An antibody Fv against a bacterial glutaredoxin domain

The surface in question runs from the end of a helix, through a glycine-rich loop, to a nearby strand, and offers a mixture of charged side chains, hydrophobic side chains and exposed backbone. It belongs to a bacterial glutaredoxin domain-containing protein. The binder is an antibody Fv with a heavy chain (HC) and a light chain (LC). Every structure and binding effect described here is computed, and none has been measured.

Target sequence: MSKVTMYVKDGCPYCAAARKHFTEEGYEITEINVPKTPGAREKMLELSGGKSMVPVIVAEDGTVTVGFGGG

Starting binder: VH: QVQLQESGAEVMKPGASVKISCKATGYTSTYSRWEWVKQRPGHGLEWIGEIYPNNGKTYYNEKFKGKATFTADTSSNTAYMQLSSLTSEDSAVYYCARWERLNSYWGQGTTLTVSS VL: DIELTQSPATLSVTPGDSVSLSCRASQSVDDFLHWYQQKSHESPRLLIKYASRLASGIPSRFSGSGSGTDFTLSINSVETEDFGMYFCQQDYNHLSTFGGGTKLEIK

Predicted complex (target, then binder):
């Protein structure tokens, strides 16, 4: 089973779209709610190269995608 | 802690292409982002675009689409910007910058002169 | 594109004065707004990151405030080495932009 970790926030349409996509593709999804998780903002910003773009999606092989769909 | 070294100044003729390099040294991570910035004399800073070496994605200011092309070599920690079809409007100082662990580091600048 | 408007364009002061520089974004950038200093013939240097966080090695007389669309860089008791250009940058999305700059010069 493929796995992804997603750094997200509540009310994010692109995060919802990513969740739908990876669920339909059969992925095991681990979500980290950035505003609600101590230390997660700094980690997300390290992964994103300093940008606020959510979702930040980390594949099992370490590949990081910043944003989903149109952005 | 991170240092960026750009390639040397270039004098080019109109219509030519040039490739500017930016090498990072010091403690670096795999989750970095490179930016390229143009500054003409008497003008402010103009963002050209960025590259994410981890996934190879590039993003360009619309003004520079077709003018600038970014690549990166993760094994040598070096980013490249190619400028094509040079005109006198491309004469400027070009900076690379790198976001690394929530900090921004800048190269020394590469002066490009395009003259007949 | 998100436009950043810096004001004033030029600010003439005497060392020891306290000053504030403005950067206004055309739409919200949350706190993804950074301030740079550029002295003559030098590369830009990061002063303030994420609207209000002081960069490493920057004197505490510099401070930043704001979020969303209105941002301020403050210098408490300007020193002679502080004269030069100041730029704001937003990197909220993949299409980053810089403000036009504010020149801080000696009166």
């Amino acid at each position: 089973m493929s796995k992804v970790t997603m750094y997200v926030k509540d009310g994010c349409p692109y995060c919802a779209a990513a969740r739908k996509h990876f669920t339909e593709e059969g992925y095991e999804i681990t979500e980290i709610n950035v505003p609600k998780t101590p230390g997660a903002r700094e980690k997300m910003l390290e992964l994103s190269g300093g940008k606020s773009m959510v979702p930040v999606i980390v594949a099992e092989d370490g590949t990081v995608t910043v944003g989903f769909g149109g952005g | 802690q991170v240092q960026l070294q750009e390639s040397g100044a270039e004098v080019m003729k109109p219509g030519a292409s040039v490739k500017i390099s930016c090498k990072a040294t010091g403690y670096t991570s795999t989750y970095s982002r490179w930016e390229w910035v143009k500054q003409r004399p008497g003008h402010g800073l103009e963002w050209i675009g960025e590259i994410y070496p981890n996934n190879g994605k590039t993003y360009y200011n619309e003004k520079f689409k077709g003018k600038a092309t970014f690549t990166a070599d993760t094994s040598s920690n070096t980013a490249y910007m190619q400028l094509s079809s040079l005109t006198s409007e491309d004469s400027a100082v070009y900076y690379c910058a790198r976001w690394e662990r929530l900090n921004s580091y800048w190269g020394q600048g590469t002066t490009l002169t395009v003259s007949s | 594109d998100i436009e950043l408007t810096q004001s004033p364009a030029t600010l003439s002061v005497t060392p020891g004065d306290s000053v504030s520089l403005s950067c206004r974004a055309s739409q919200s950038v949350d706190d993804f707004l950074h301030w740079y200093q550029q002295k003559s013939h030098e590369s830009p240097r990061l002063l303030i990151k994420y609207a209000s966080r002081l960069a490493s090695g920057i004197p505490s007389r510099f401070s930043g405030s704001g979020s969303g669309t209105d941002f301020t860089l403050s210098i408490n008791s300007v020193e002679t080495e502080d004269f030069g250009m100041y730029f704001c940058q937003q990197d909220y999305n993949h299409l980053s932009t810089f403000g036009g700059g504010t020149k801080l010069e000696i009166k």

Residues are numbered sequentially along each chain, not by an antibody convention. Each trial makes one swap in the current lead, the best design so far, and is judged against it. The starting binder is the first lead, and its position on the target cannot be modelled reliably.

1. HC Tyr31Ile replaces an aromatic ring in CDR-H1 with a branched aliphatic side chain. The tyrosine has no dependable contacts to describe. With this swap, predicted binding gets worse, and it is dropped. The variant's placement is also uncertain, so no particular interaction can be blamed.

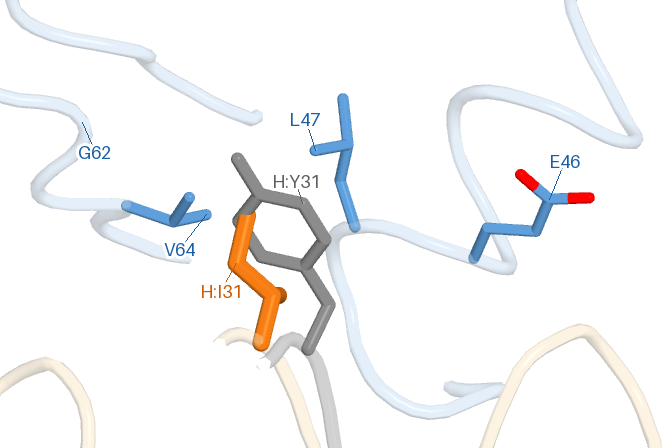
HC Tyr31Ile near target Glu46, Leu47, Gly62 and Val64, with the old side chain in gray, the new one in orange and target residues in blue. These views use one predicted model apiece and draw its polar contacts as dashes; the description keeps to bonds found in a majority of the models.

2. HC Tyr31Met puts a flexible, sulfur-containing chain in place of the same ring, whose partners are unknown. For this binder, the swap is predicted to hinder binding. Methionine can adapt to many hydrophobic surfaces, but no settled complex emerges here.

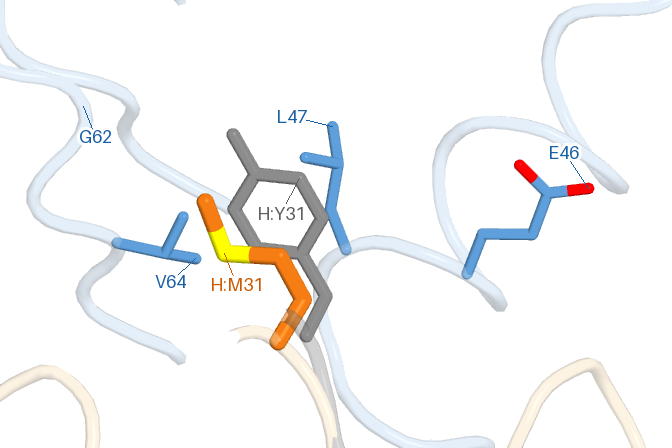
HC Tyr31Met with target Glu46, Leu47, Gly62 and Val64.

3. HC Tyr31Glu exchanges that tyrosine for a negative charge. The calculation makes this a losing swap. The binding geometry remains unresolved, so the loss cannot be assigned to the charge.

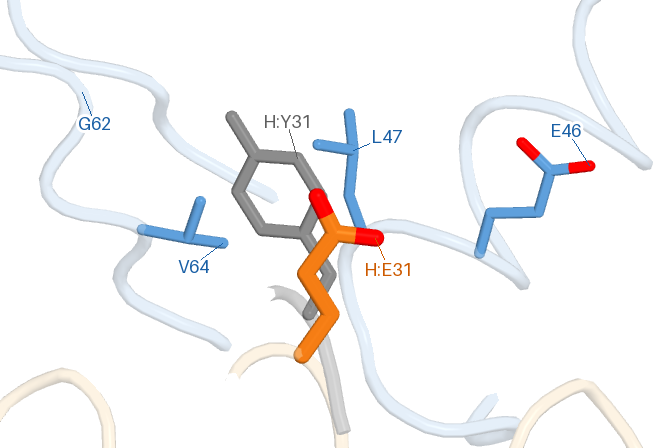
HC Tyr31Glu beside target Glu46, Leu47, Gly62 and Val64.

4. HC Asn54Tyr replaces a small amide in CDR-H2, with no established partners, by a large ring. Predicted affinity goes down. An asparagine can both shape a turn and form hydrogen bonds, but the model is too uncertain to show whether either role is involved.

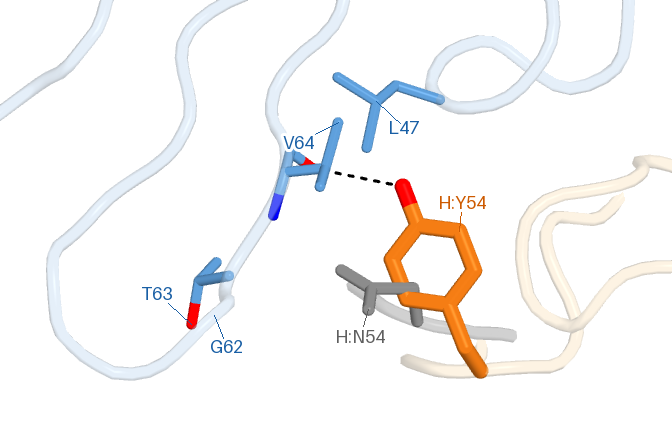
HC Asn54Tyr with target Leu47, Gly62, Thr63 and Val64.

5. HC Tyr52Gly removes a CDR-H2 side chain whose contacts are likewise undefined. In a word, the prediction is worse. Glycine gives up surface and loosens the backbone, either of which could be costly, though there is no trustworthy complex in which to check.

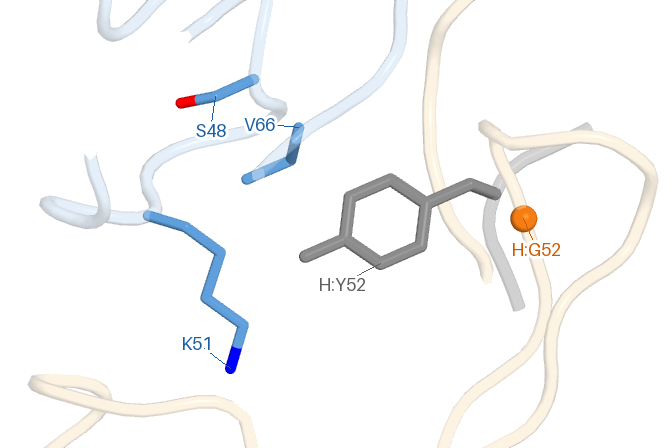
HC Tyr52Gly near target Ser48, Lys51 and Val66.

6. HC Arg33Asn trades a long, positive CDR-H1 side chain, not yet placed against the target, for a short, neutral one. The variant is expected to bind less tightly than the current lead. Its orientation is doubtful too, leaving the result unexplained.

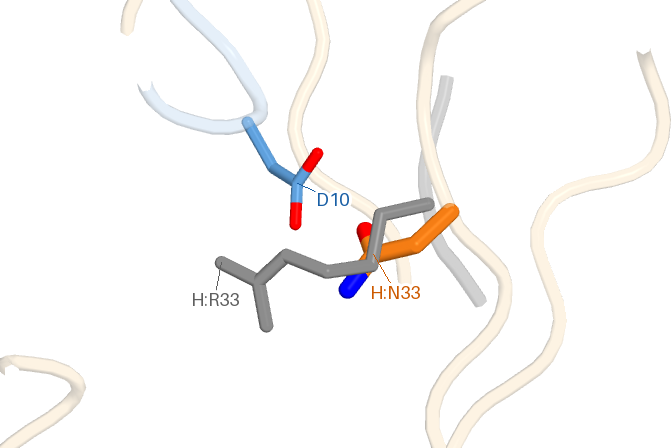
HC Arg33Asn with target Asp10, the old binder overlaid on the new pose.

7. HC Arg33Lys keeps the charge of that arginine but replaces its flat guanidinium group with an amine. Here, modelled binding gets worse, and the starting binder remains the lead. Charge alone apparently does not substitute for arginine, although neither design docks convincingly.

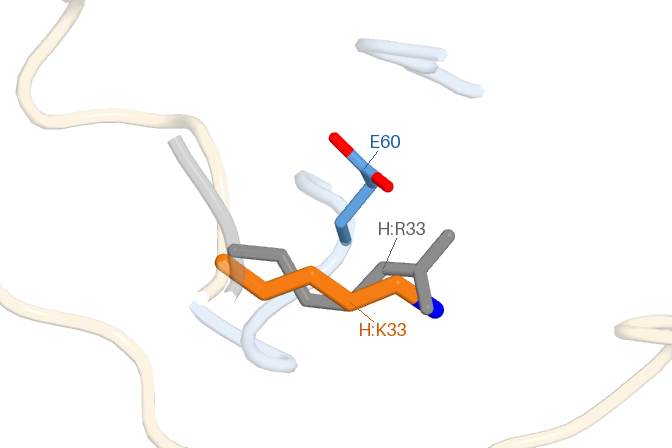
HC Arg33Lys with target Glu60, the old binder overlaid on the new pose.

8. LC Asp91Gly removes an acidic side chain, with no assignable contacts, from CDR-L3. For this binder, the swap is predicted to help, and the variant becomes the current lead. A credible complex now appears, with the glycine just grazing target Gly50, Lys51 and Ser52. Since glycine offers so little itself, the likely benefit is that removing the aspartate's bulk or charge lets the target loop approach.

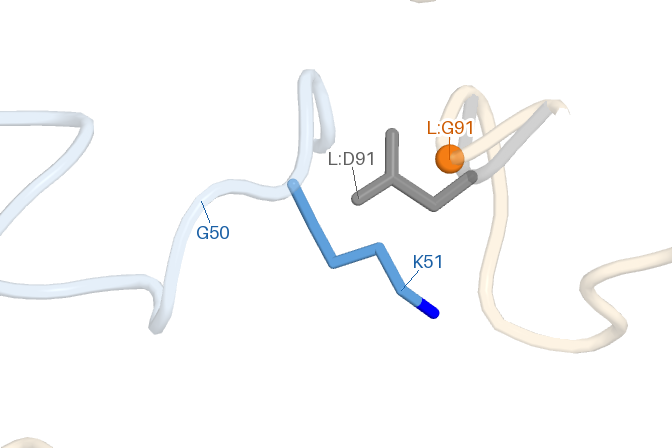
LC Asp91Gly beside target Gly50 and Lys51.

9. HC Arg33Gly deletes a side chain that, in the new lead, hydrogen-bonds to the backbone of target Gly49 and lies against target Lys51, despite their shared positive charge. The calculation makes this a heavy loser, and it is discarded. The binder no longer finds a well-defined position. The arginine's reach and hydrogen bonding probably outweigh the repulsion, in keeping with the earlier setbacks from asparagine and lysine.

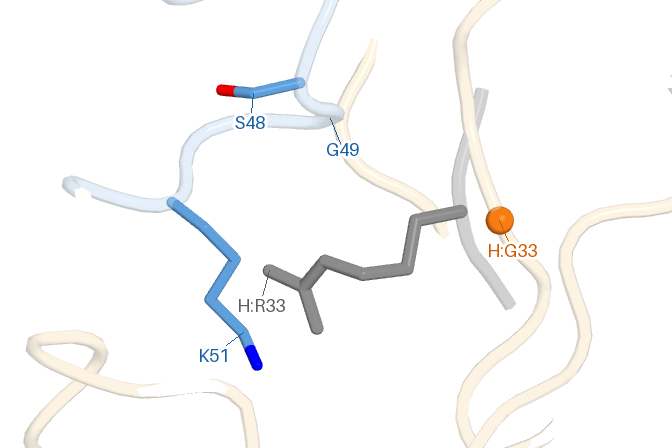
HC Arg33Gly with target Ser48, Gly49 and Lys51, the variant overlaid on the earlier design's pose.

10. HC Tyr31Trp enlarges a ring that now rests on target Leu47 and Val64. Predicted affinity falls, and the tyrosine stays. Tryptophan keeps both contacts and adds a hydrogen bond to the backbone of target Glu46. Elsewhere, HC Tyr52 bonds to the backbone of target Ser48, and HC Trp99 and HC Leu102 meet target Gly49 and Glu46, respectively. However, HC Asn54 loses its bond to the backbone of target Gly62 and its contact with target Val64. The larger ring may tilt the binder away from the strand.

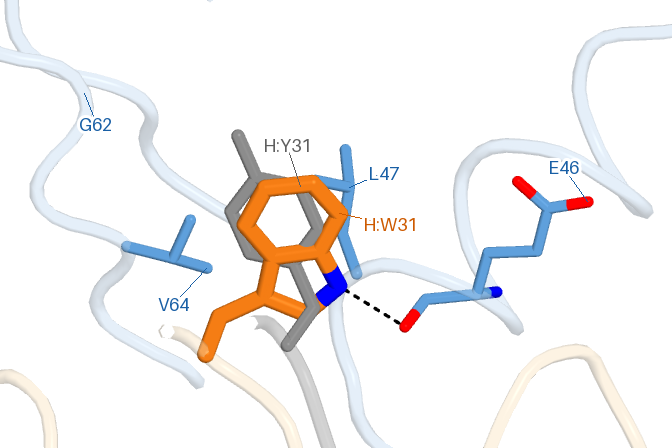
HC Tyr31Trp among target Glu46, Leu47, Gly62 and Val64.

11. HC Tyr31Leu offers a smaller aliphatic group in place of the ring on target Leu47 and Val64. In a word, the predicted effect is neutral, and the lead is unchanged. Leucine reaches only target Leu47, while HC Tyr52 gains a hydrogen bond to the backbone of target Ser48. The gain may offset the loss, and in this complex a ring seems dispensable.

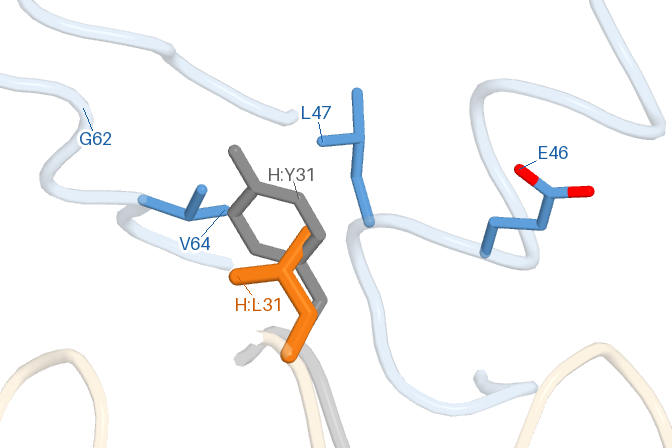
HC Tyr31Leu with target Glu46, Leu47, Gly62 and Val64.

12. LC Tyr92Ser shrinks a CDR-L3 residue that leans on target Ser52 and hydrogen-bonds to it through its own backbone. The variant is expected to bind more tightly and becomes the current lead. The serine only brushes target Met53, and HC Tyr52 comes against target Lys51. Meanwhile, LC Phe32 leaves target Leu45 and Lys51, and HC Asn54 no longer rests on target Val64. These contacts do not explain the gain; relief of crowding is one possibility.

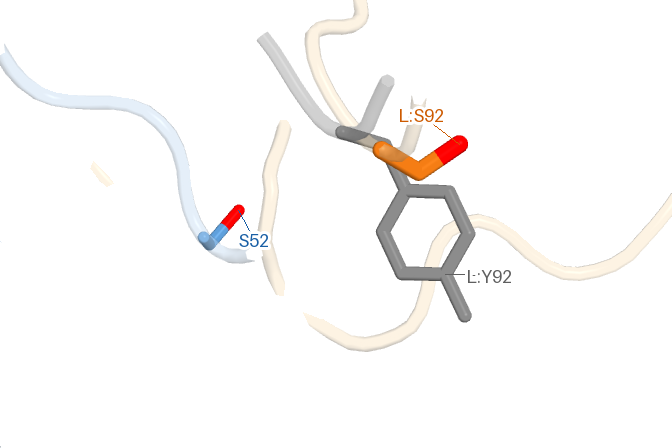
LC Tyr92Ser beside target Ser52.

13. HC Tyr31Thr places a short hydroxyl-bearing side chain where the ring covers target Leu47 and Val64. Modelled binding stays about where it was, and the swap is not kept. Threonine retains target Leu47, gives up Val64 and hydrogen-bonds to the backbone of Glu46. HC Trp99 and HC Leu102 pick up target Gly49 and Glu46, while HC Tyr52 leaves target Lys51. Much the same gains accompanied tryptophan, so they appear insufficient to improve the design.

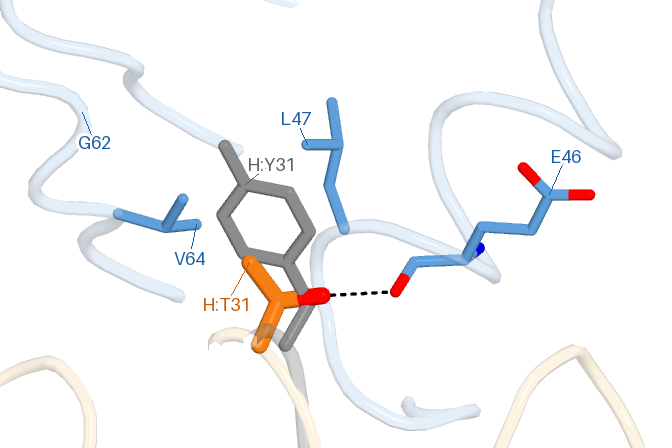
HC Tyr31Thr near target Glu46, Leu47, Gly62 and Val64.

14. HC Tyr52Met replaces a rigid ring, lying against target Lys51 and Val66, with a slender, flexible chain. The swap is predicted to help binding greatly and is carried forward. Methionine settles on target Ser48. HC Asn54 returns to target Val64, LC Phe32 returns to target Lys51, and LC Asp31 hydrogen-bonds to target Ser52. The close approach of like charges between HC Arg33 and target Lys51 disappears, as does a bond from the LC Asn93 backbone to that lysine. Methionine probably lets both chains seat better while still filling space, which glycine in the starting binder could not do.

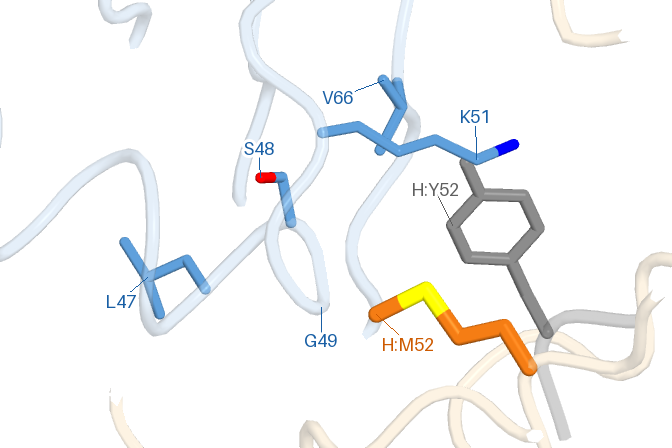
HC Tyr52Met with target Leu47, Ser48, Gly49, Lys51 and Val66.

15. HC Asn54Trp puts a bulky indole in place of an amide that hydrogen-bonds to the backbone of target Gly62 and Val64 and rests against the valine. The calculation makes this a severe loss, and the asparagine stays. No reliable complex survives. Together with the tyrosine result, this suggests that the strand suits a compact polar partner and leaves little room for a ring.

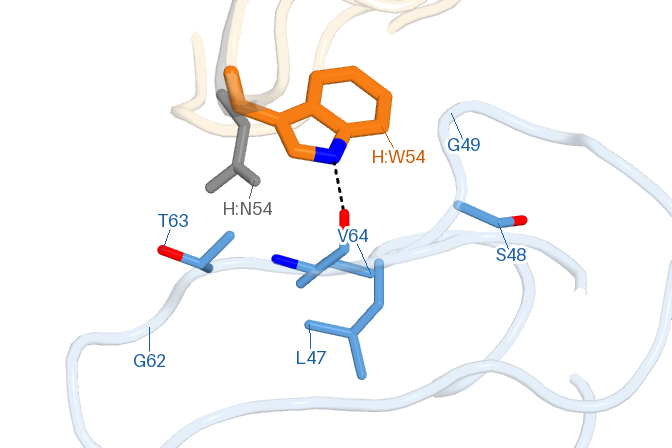
HC Asn54Trp near target Leu47, Ser48, Gly49, Gly62, Thr63 and Val64.

16. LC Asn93Ser shortens a CDR-L3 residue that makes only glancing contact with target Met53. Predicted affinity drops sharply, and the swap is rejected. The serine's backbone gains a hydrogen bond to target Lys51, but LC Asp31 loses its bond to target Ser52, and LC Phe32 pulls away from target Lys51 and Met53. The asparagine may matter indirectly, by supporting an arrangement that keeps CDR-L1 on the target loop.

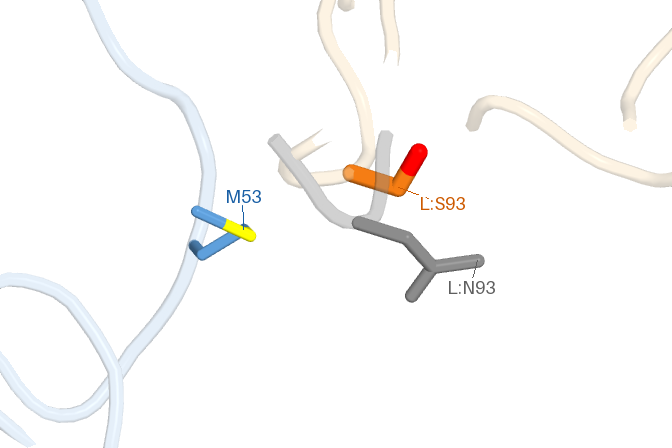
LC Asn93Ser beside target Met53.

17. HC Leu102Ile moves the branch point of a CDR-H3 side chain that lies against target Glu42 and Leu45. The variant is expected to bind about as tightly as the current lead, which is retained. Isoleucine keeps target Leu45 and loses Glu42, suggesting that the hydrophobic contact is the more useful one.

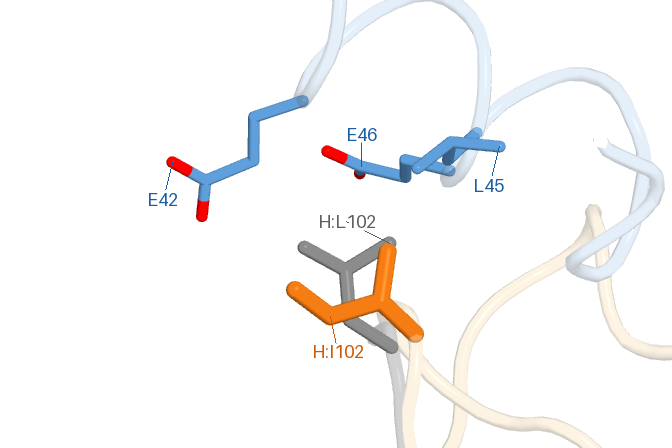
HC Leu102Ile with target Glu42, Leu45 and Glu46.

The best design overall is the lead from trial 14, which carries LC Asp91Gly, LC Tyr92Ser and HC Tyr52Met. It is predicted to bind far better than the starting binder, and its interface is modelled with confidence.

Final binder: VH: QVQLQESGAEVMKPGASVKISCKATGYTSTYSRWEWVKQRPGHGLEWIGEIMPNNGKTYYNEKFKGKATFTADTSSNTAYMQLSSLTSEDSAVYYCARWERLNSYWGQGTTLTVSS VL: DIELTQSPATLSVTPGDSVSLSCRASQSVDDFLHWYQQKSHESPRLLIKYASRLASGIPSRFSGSGSGTDFTLSINSVETEDFGMYFCQQGSNHLSTFGGGTKLEIK

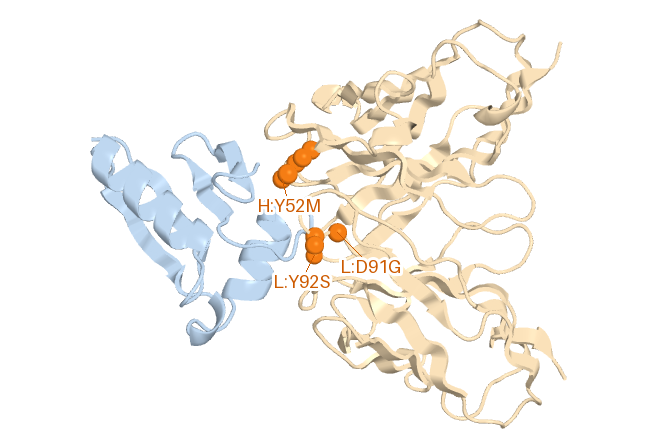
The final complex, with the target in pale blue, the binder in pale orange and the side chains that differ from the start as orange spheres.

What the predictions favor on this target is polar contact with exposed backbone, combined with room for the loop from Gly49 to Met53. HC Arg33 supplies a long hydrogen-bond donor to target Gly49, and HC Asn54 a compact amide to target Gly62 and Val64, with HC Asn55 also bonding to the Val64 backbone. Glycine at LC 91, serine at LC 92 and methionine at HC 52 are preferred to the larger or more rigid originals.

Around the loop, target Lys51 forms a salt bridge with HC Glu50 and a hydrogen bond with LC His94, which also meets target Met53 and Val66. LC Phe32 and LC Tyr50 lay aromatic rings against the loop. On the helix, LC Asp31 pairs with target Arg41, and LC Arg53 with target Glu42, though it also sits near the like charge of target Arg41. These binder residues were never swapped, so their value is inferred from the model alone.

The hydrophobic contacts are more forgiving. Target Leu45 accepts leucine or isoleucine at HC 102. Target Leu47 accepts tyrosine, leucine or threonine at HC 31, although isoleucine, methionine and glutamate fared worse there in the starting binder. The predictions argue against tryptophan at HC 31, large rings at HC 54, replacing HC Arg33, stripping HC 52 to glycine and shortening LC Asn93 to serine. They favor judging each swap by the fit of the whole interface, since a new hydrogen bond can come at the cost of better contacts elsewhere.